# Nanobody design against RGI00343

The target is a protein from uncultured bacterium extrachromosomal DNA RGI00343.

Target sequence: MQAMLQGKFMEQKSRTSKKTGEVIPLACIYSGGEVVEVVNADLSELEFGTEVSIPVLISSGNYGLYVRAVVDEE

Starting nanobody, numbered sequentially along the chain: QVQLQESGGGSVQPGGSLTLSCAASGYTFRLYSTGWFRQAPGKENEGVAAISSFDGRETYADSVKGRFTISRDNAKDTVYLRMNSLKPEDTAIYYCASIYYPEGRSIADLYWGQGTQVTVSS

The predicted pose of the binder on its target:
Amino acid sequence: MQAMLQGKFMEQKSRTSKKTGEVIPLACIYSGGEVVEVVNADLSELEFGTEVSIPVLISSGNYGLYVRAVVDEE
Amino acid sequence: QVQLQESGGGSVQPGGSLTLSCAASGYTFRLYSTGWFRQAPGKENEGVAAISSFDGRETYADSVKGRFTISRDNAKDTVYLRMNSLKPEDTAIYYCASIYYPEGRSIADLYWGQGTQVTVSS
């Protein structure tokens, strides 16, 4: 399901894919009283509390919702 | 269970200083990010400052930059918010929050303290 996630930027994280070795950016967004870790979003230039609106893909996994950024074409 | 207890709130005059403390228990403190949030009357909850468990990076809301300092003491399981040059618009209930990012899902585990009142008025 595609949606727009609106909230405030909190912190930038990353993880390394065990499969590919790729560093995957993770943007943490405060929205509606929850913190959402948005996979494949790099907002490291923003300051804490900056309002954002991010297009995302939402899916259900075995452990709950999984939220990833819509990849822009270059 | 995760427990957070804020302290250090109070009333001060404009230009004054306060230091808030957030004492944590019941979890492995260093694995959680910690943030300070505030809610003024008639306003939504807003982030003030955070310190990352990922890399220790301190981040601040633009409205408090240069005036507030967040710090973490892992030996005491405590996070501090040093607030200088306080203004009437800083009046709010201040909450600390601990944030854990579980594997396999995007919604974090978020735990709140009880809140401590900060009032800045003449």

Every structure here, and every gain, loss or lack of effect, is a computational estimate rather than a measurement.

## CDR2 and the CDR3 loop

Round 1 makes E58I in the nanobody's CDR2, and the change is predicted to be tolerated. Neither glutamate nor isoleucine holds a steady contact with the target, so the side chain probably matters little. The starting design remains the template, the best design so far.

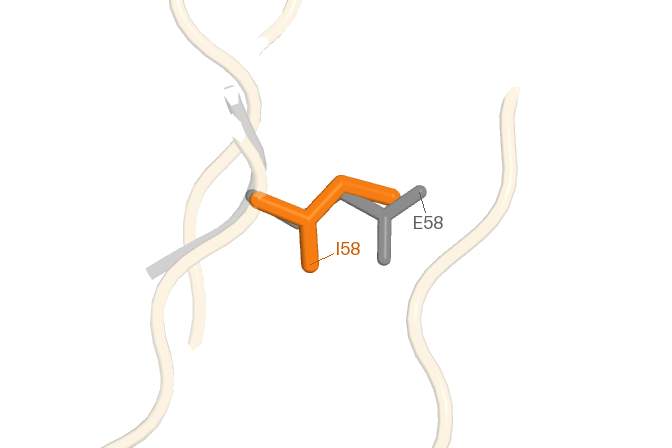
E58I, with no target residue near enough to draw; close-ups show the old side chain gray, the new one orange and target residues blue. Throughout, dashed lines are the polar contacts of just the one model drawn; only those that persist from model to model count as bonds in the text.

S106D, in CDR3, is predicted to be severely damaging. The serine pairs its backbone with target E37 and L65, also hydrogen-bonds to the main chain of E37 and V67, and rests against Y66 and V67. Aspartate yields no reliable pose, perhaps because this snug site beside E37 cannot accommodate a negative charge.

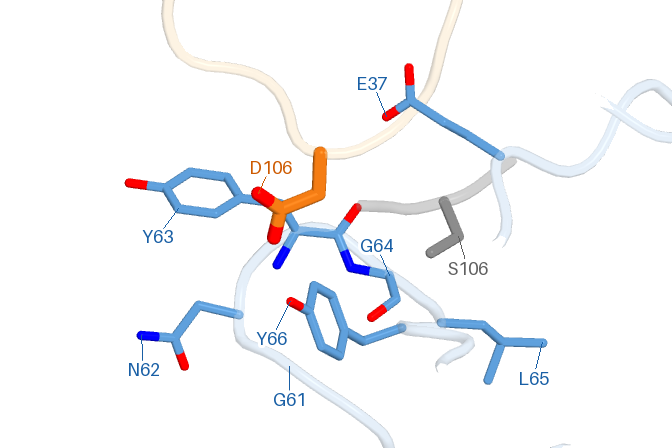
S106D overlaid on the earlier pose, with target E37 and G61 through Y66.

With R105K next door, predicted affinity is lower. Both side chains lie against target Y63 and G64 and both are positive, so the contacts leave the loss unexplained.

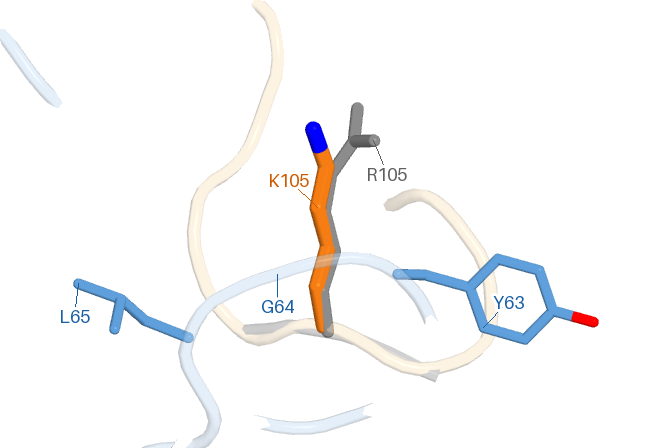
R105K with target Y63, G64 and L65.

The modelled interface deteriorates sharply with I107R. This CDR3 isoleucine makes a hydrophobic contact with target V36, whereas the arginine variant cannot be placed with confidence. A long, charged side chain seems a poor partner for the valine.

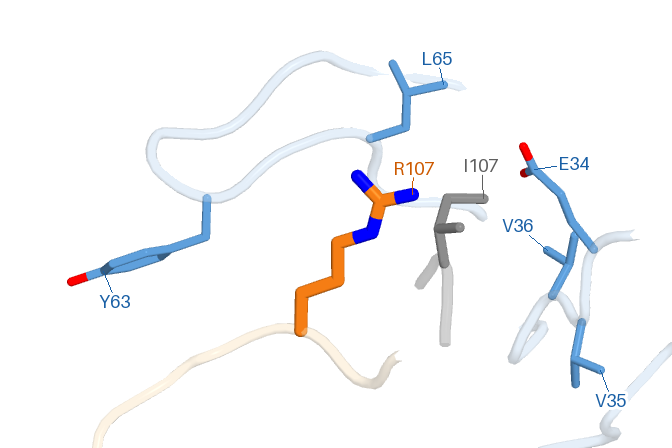
I107R overlaid on the earlier pose, with target E34, V35, V36, Y63 and L65.

A108I is predicted to be very harmful. The alanine sits against target V35 and hydrogen-bonds to it backbone to backbone, while isoleucine leaves the pose uncertain. With the main chains so close, there may be no room for a branched side chain.

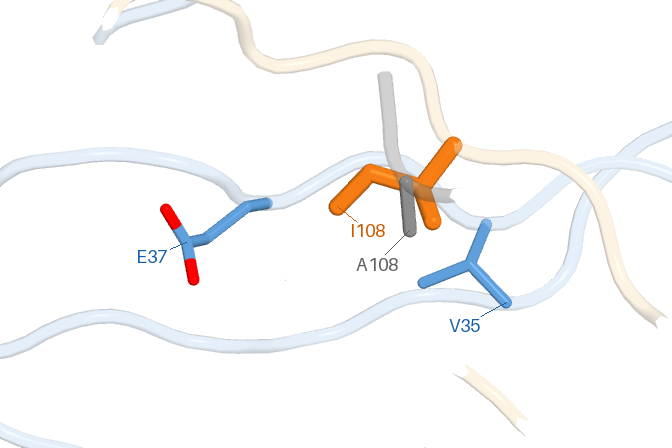
A108I with target V35 and E37.

## CDR2 against the target's M10–S14 strand

Round 6, S52R, is predicted to diminish binding. The serine's hydrogen bond to target E11 becomes a salt bridge, but nanobody S33 loses its own bond to E11, A50 leaves target F48, and F54 leaves target K13. Arginine's bulk apparently costs its neighbours more than the charge pair returns.

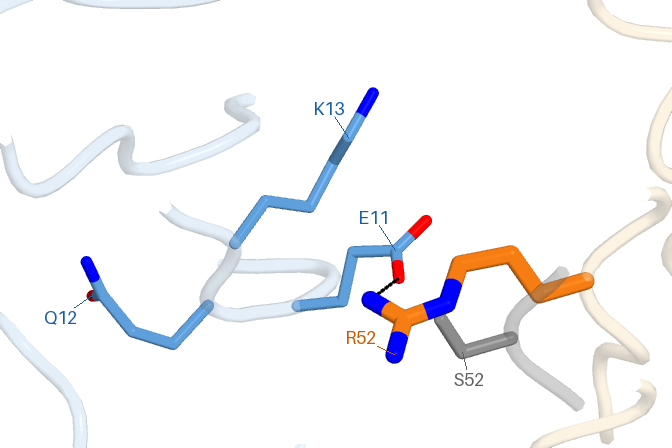
S52R with target E11, Q12 and K13.

A50M is predicted to boost binding. Alanine reaches only target F48; methionine keeps that contact and extends to M10 and E11. Its flexible, nonpolar chain probably fills space that alanine leaves empty. This design becomes the template.

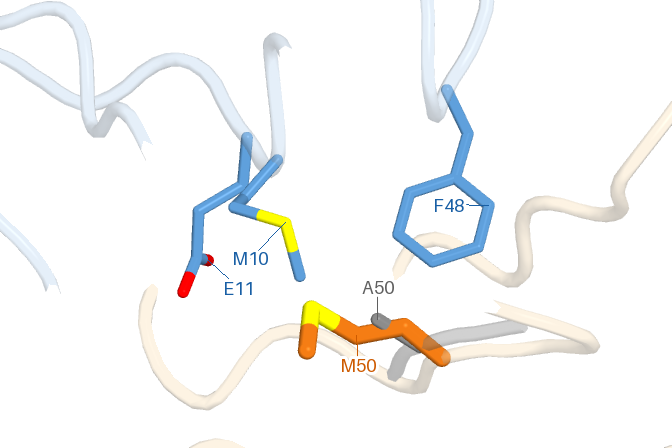
A50M with target M10, E11 and F48.

F54Y is predicted to be harmless. Either ring lies along target K13 and S14, and tyrosine adds a hydrogen bond to S14. That bond may merely replace one to water, and the template keeps F54.

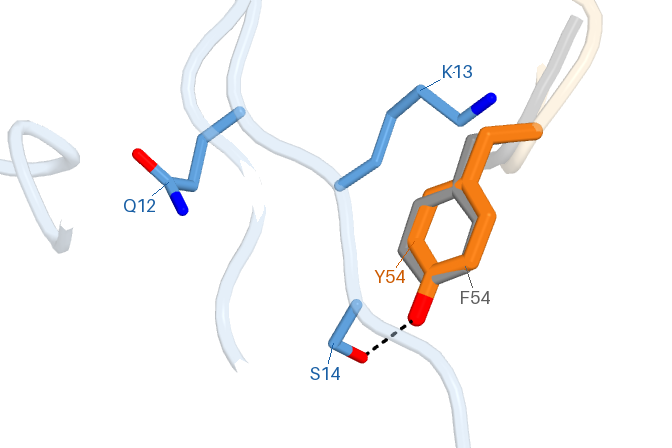
F54Y with target Q12, K13 and S14.

## CDR3 between target E37 and V67

With S106Y, predicted affinity is far lower. Tyrosine reaches target R15 with a hydrogen bond and touches V39, but gives up serine's backbone pairing with L65 and its bond to V67. Nanobody R105 also loses target G64, suggesting that the ring pushes the loop out of place.

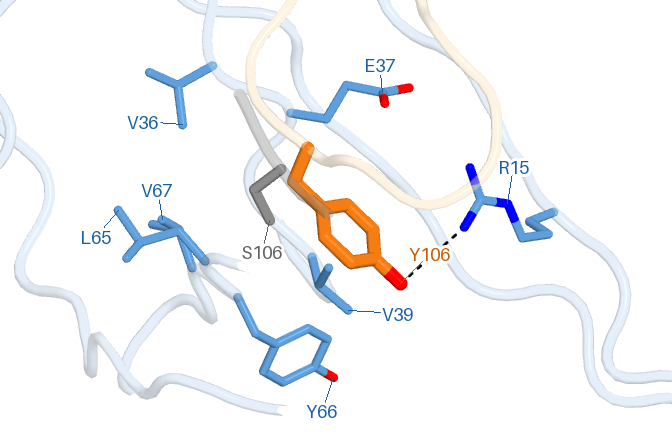
S106Y with target R15, E37, V39 and L65 through V67.

S106A is also predicted to be strongly damaging. Backbone pairing with target E37 and L65 survives, but the additional bonds to the E37 and V67 main chain vanish, as does contact with Y66. Alanine is serine without its hydroxyl, so small size alone seems insufficient.

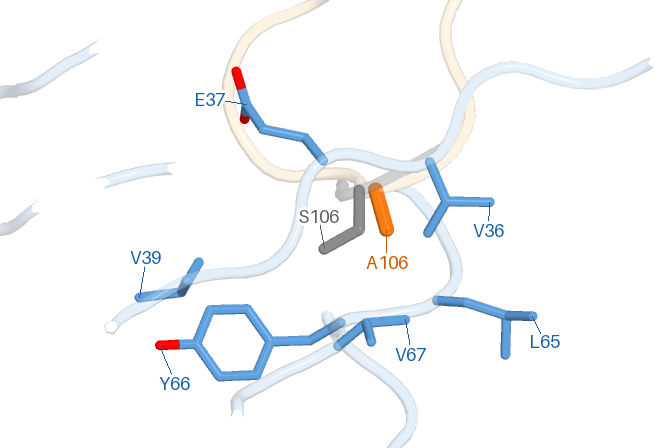
S106A with target E37, V39 and L65 through V67.

## CDR2 beside target F48

The modelled interface improves with T59L in round 11. Threonine touches only target F48, while leucine spans F48 and E11, and nanobody framework residue F37 picks up target Y30. As at position 50, a larger nonpolar side chain seems to cover this patch better. The template now carries A50M+T59L.

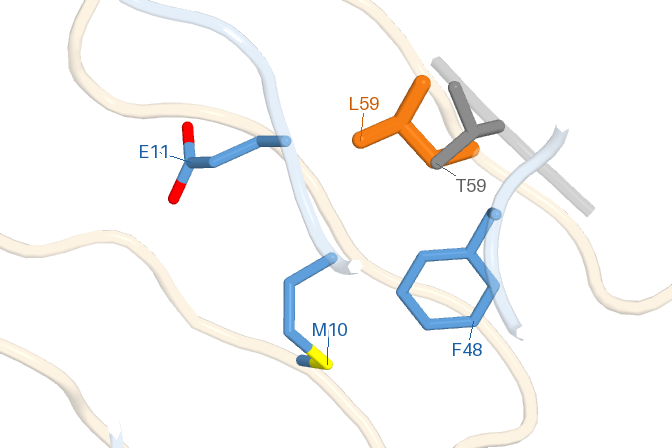
T59L with target M10, E11 and F48.

## CDR3 along the target's E34–E37 strand

A108N is predicted to diminish binding greatly. Asparagine preserves the backbone bond to target V35 but loses alanine's snug fit against it, and nanobody D109 ends up near the like-charged target E34. Together with the isoleucine result, this suggests a tight size limit, whatever the polarity.

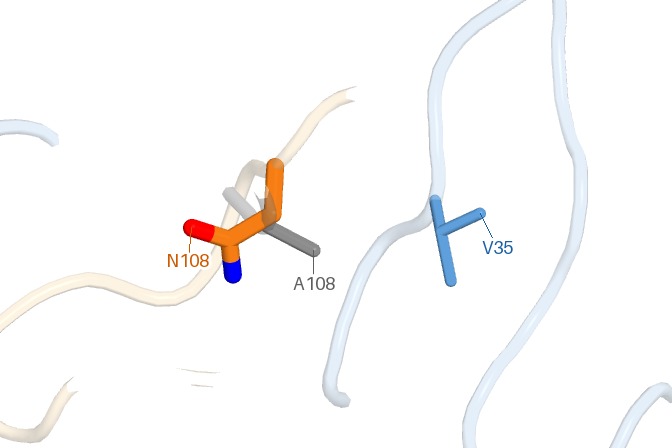
A108N with target V35.

S106N is predicted to be harmful, though less so than the earlier changes at this position. Asparagine retains backbone pairing with target E37 and L65 and the bond to the V67 main chain, and still hydrogen-bonds to E37. A neutral hydrogen-bond donor seems able to stand in partly for serine, although the contacts do not show why it falls short.

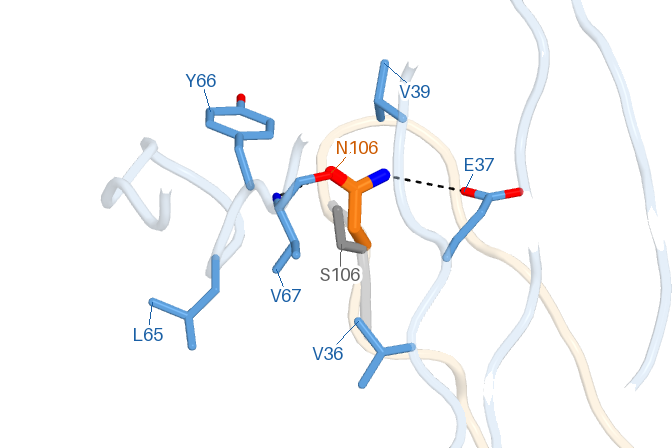
S106N with target E37, V39 and L65 through V67.

The modelled interface deteriorates badly with Y101N. The tyrosine hydrogen-bonds to target E11 and nestles among K13, C28, V35 and E37, bridging neighbouring strands. Asparagine offers only a hydrogen bond to E37, and nanobody S106 loses a bond to that residue's backbone. The broad ring probably anchors the loop.

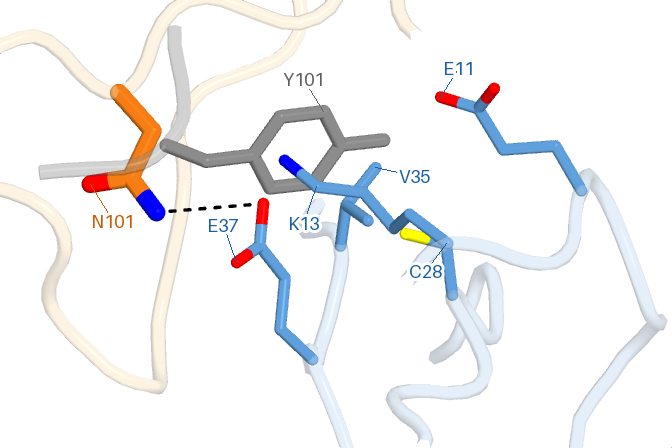
Y101N with target E11, K13, C28, V35 and E37.

L110F, toward the end of CDR3, gives lower predicted affinity. In this template leucine leans on target E34, whereas phenylalanine meets Y30 and V35 instead. These look like reasonable partners for a ring, so the contacts offer no clear reason for the decline.

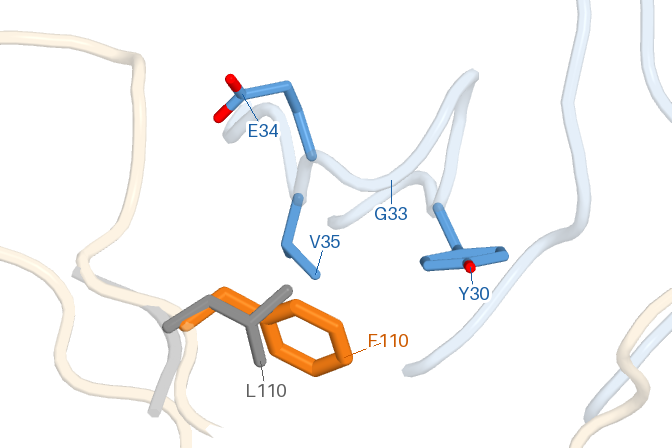
L110F with target Y30, G33, E34 and V35.

S106V is predicted to be highly damaging. Valine touches target L65 and V67, but of serine's hydrogen bonds only the backbone pairing with E37 remains. Nanobody R105 also comes away from target Y63 and G64. A branched, nonpolar group seems to both remove bonds and unsettle the loop.

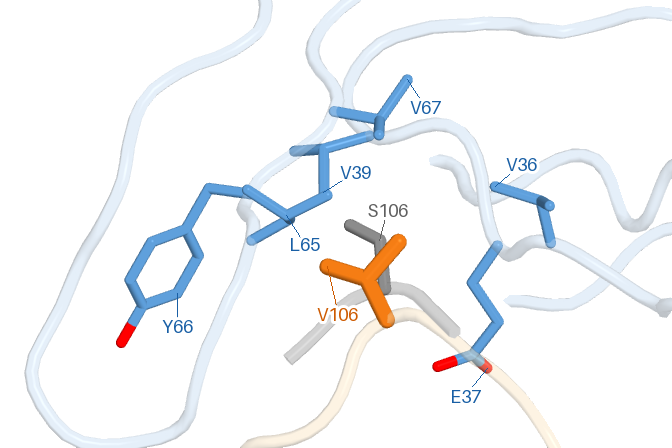
S106V with target E37, V39 and L65 through V67.

L110E is predicted to diminish binding. Glutamate keeps leucine's contact with target E34, adds V35 and hydrogen-bonds to its backbone. Placing an acid near E34 may offset those gains, though charge cannot account for the phenylalanine result.

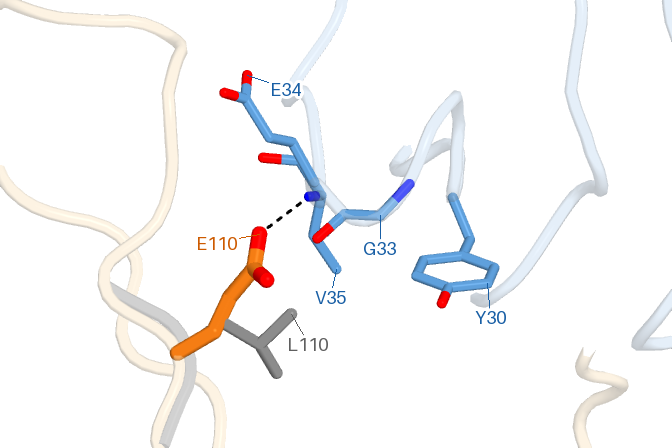
L110E with target Y30, G33, E34 and V35.

Round 18 repeats I107R on the A50M+T59L template, where it is predicted to be harmful, though less drastically than before. This time there is a pose to read: arginine lies against target E34 with no salt bridge, and isoleucine's contact with V36 is gone. Both attempts suggest that this position suits a hydrophobic residue.

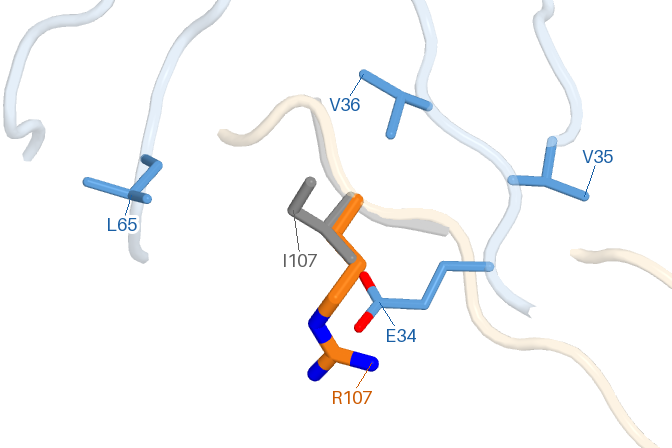
I107R with target E34, V35, V36 and L65.

## The assembled complex

The best design overall is A50M+T59L, with a confidently modelled interface and predicted binding far better than that of the starting nanobody.

Final sequence: QVQLQESGGGSVQPGGSLTLSCAASGYTFRLYSTGWFRQAPGKENEGVAMISSFDGRELYADSVKGRFTISRDNAKDTVYLRMNSLKPEDTAIYYCASIYYPEGRSIADLYWGQGTQVTVSS

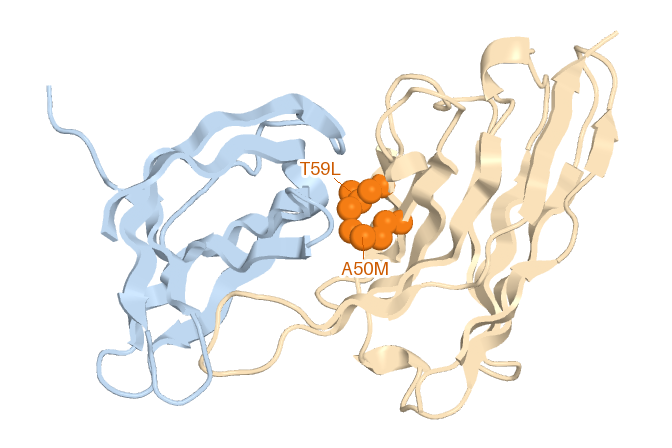
The final complex, with the target pale blue, the nanobody pale orange and the side chains that differ from the start as orange spheres.

## What this target wants

The predictions favor fuller nonpolar coverage of target M10, E11 and F48, supplied by nanobody M50 and L59. Nearby, they prefer the small S52, sharing target E11 with nanobody S33, over a bulky arginine. Position 54 accepts phenylalanine or tyrosine, and position 58 appears indifferent.

In CDR3, they favor preserving the loop that pairs its backbone with the target's strands. That means the Y101 ring between target E11 and E37, the S106 hydroxyl beside the target's E37 and V67 main chain, hydrophobic I107 against target V36, and tiny A108 against target V35. R105 and L110 also fare better than the replacements tried.

The models argue against extra bulk at 106 or 108, losing the hydroxyl at 106 or the ring at 101, and introducing charge at 106, 107 or 110. A new hydrogen bond or salt bridge is not enough in itself to raise predicted affinity, especially when existing contacts are displaced.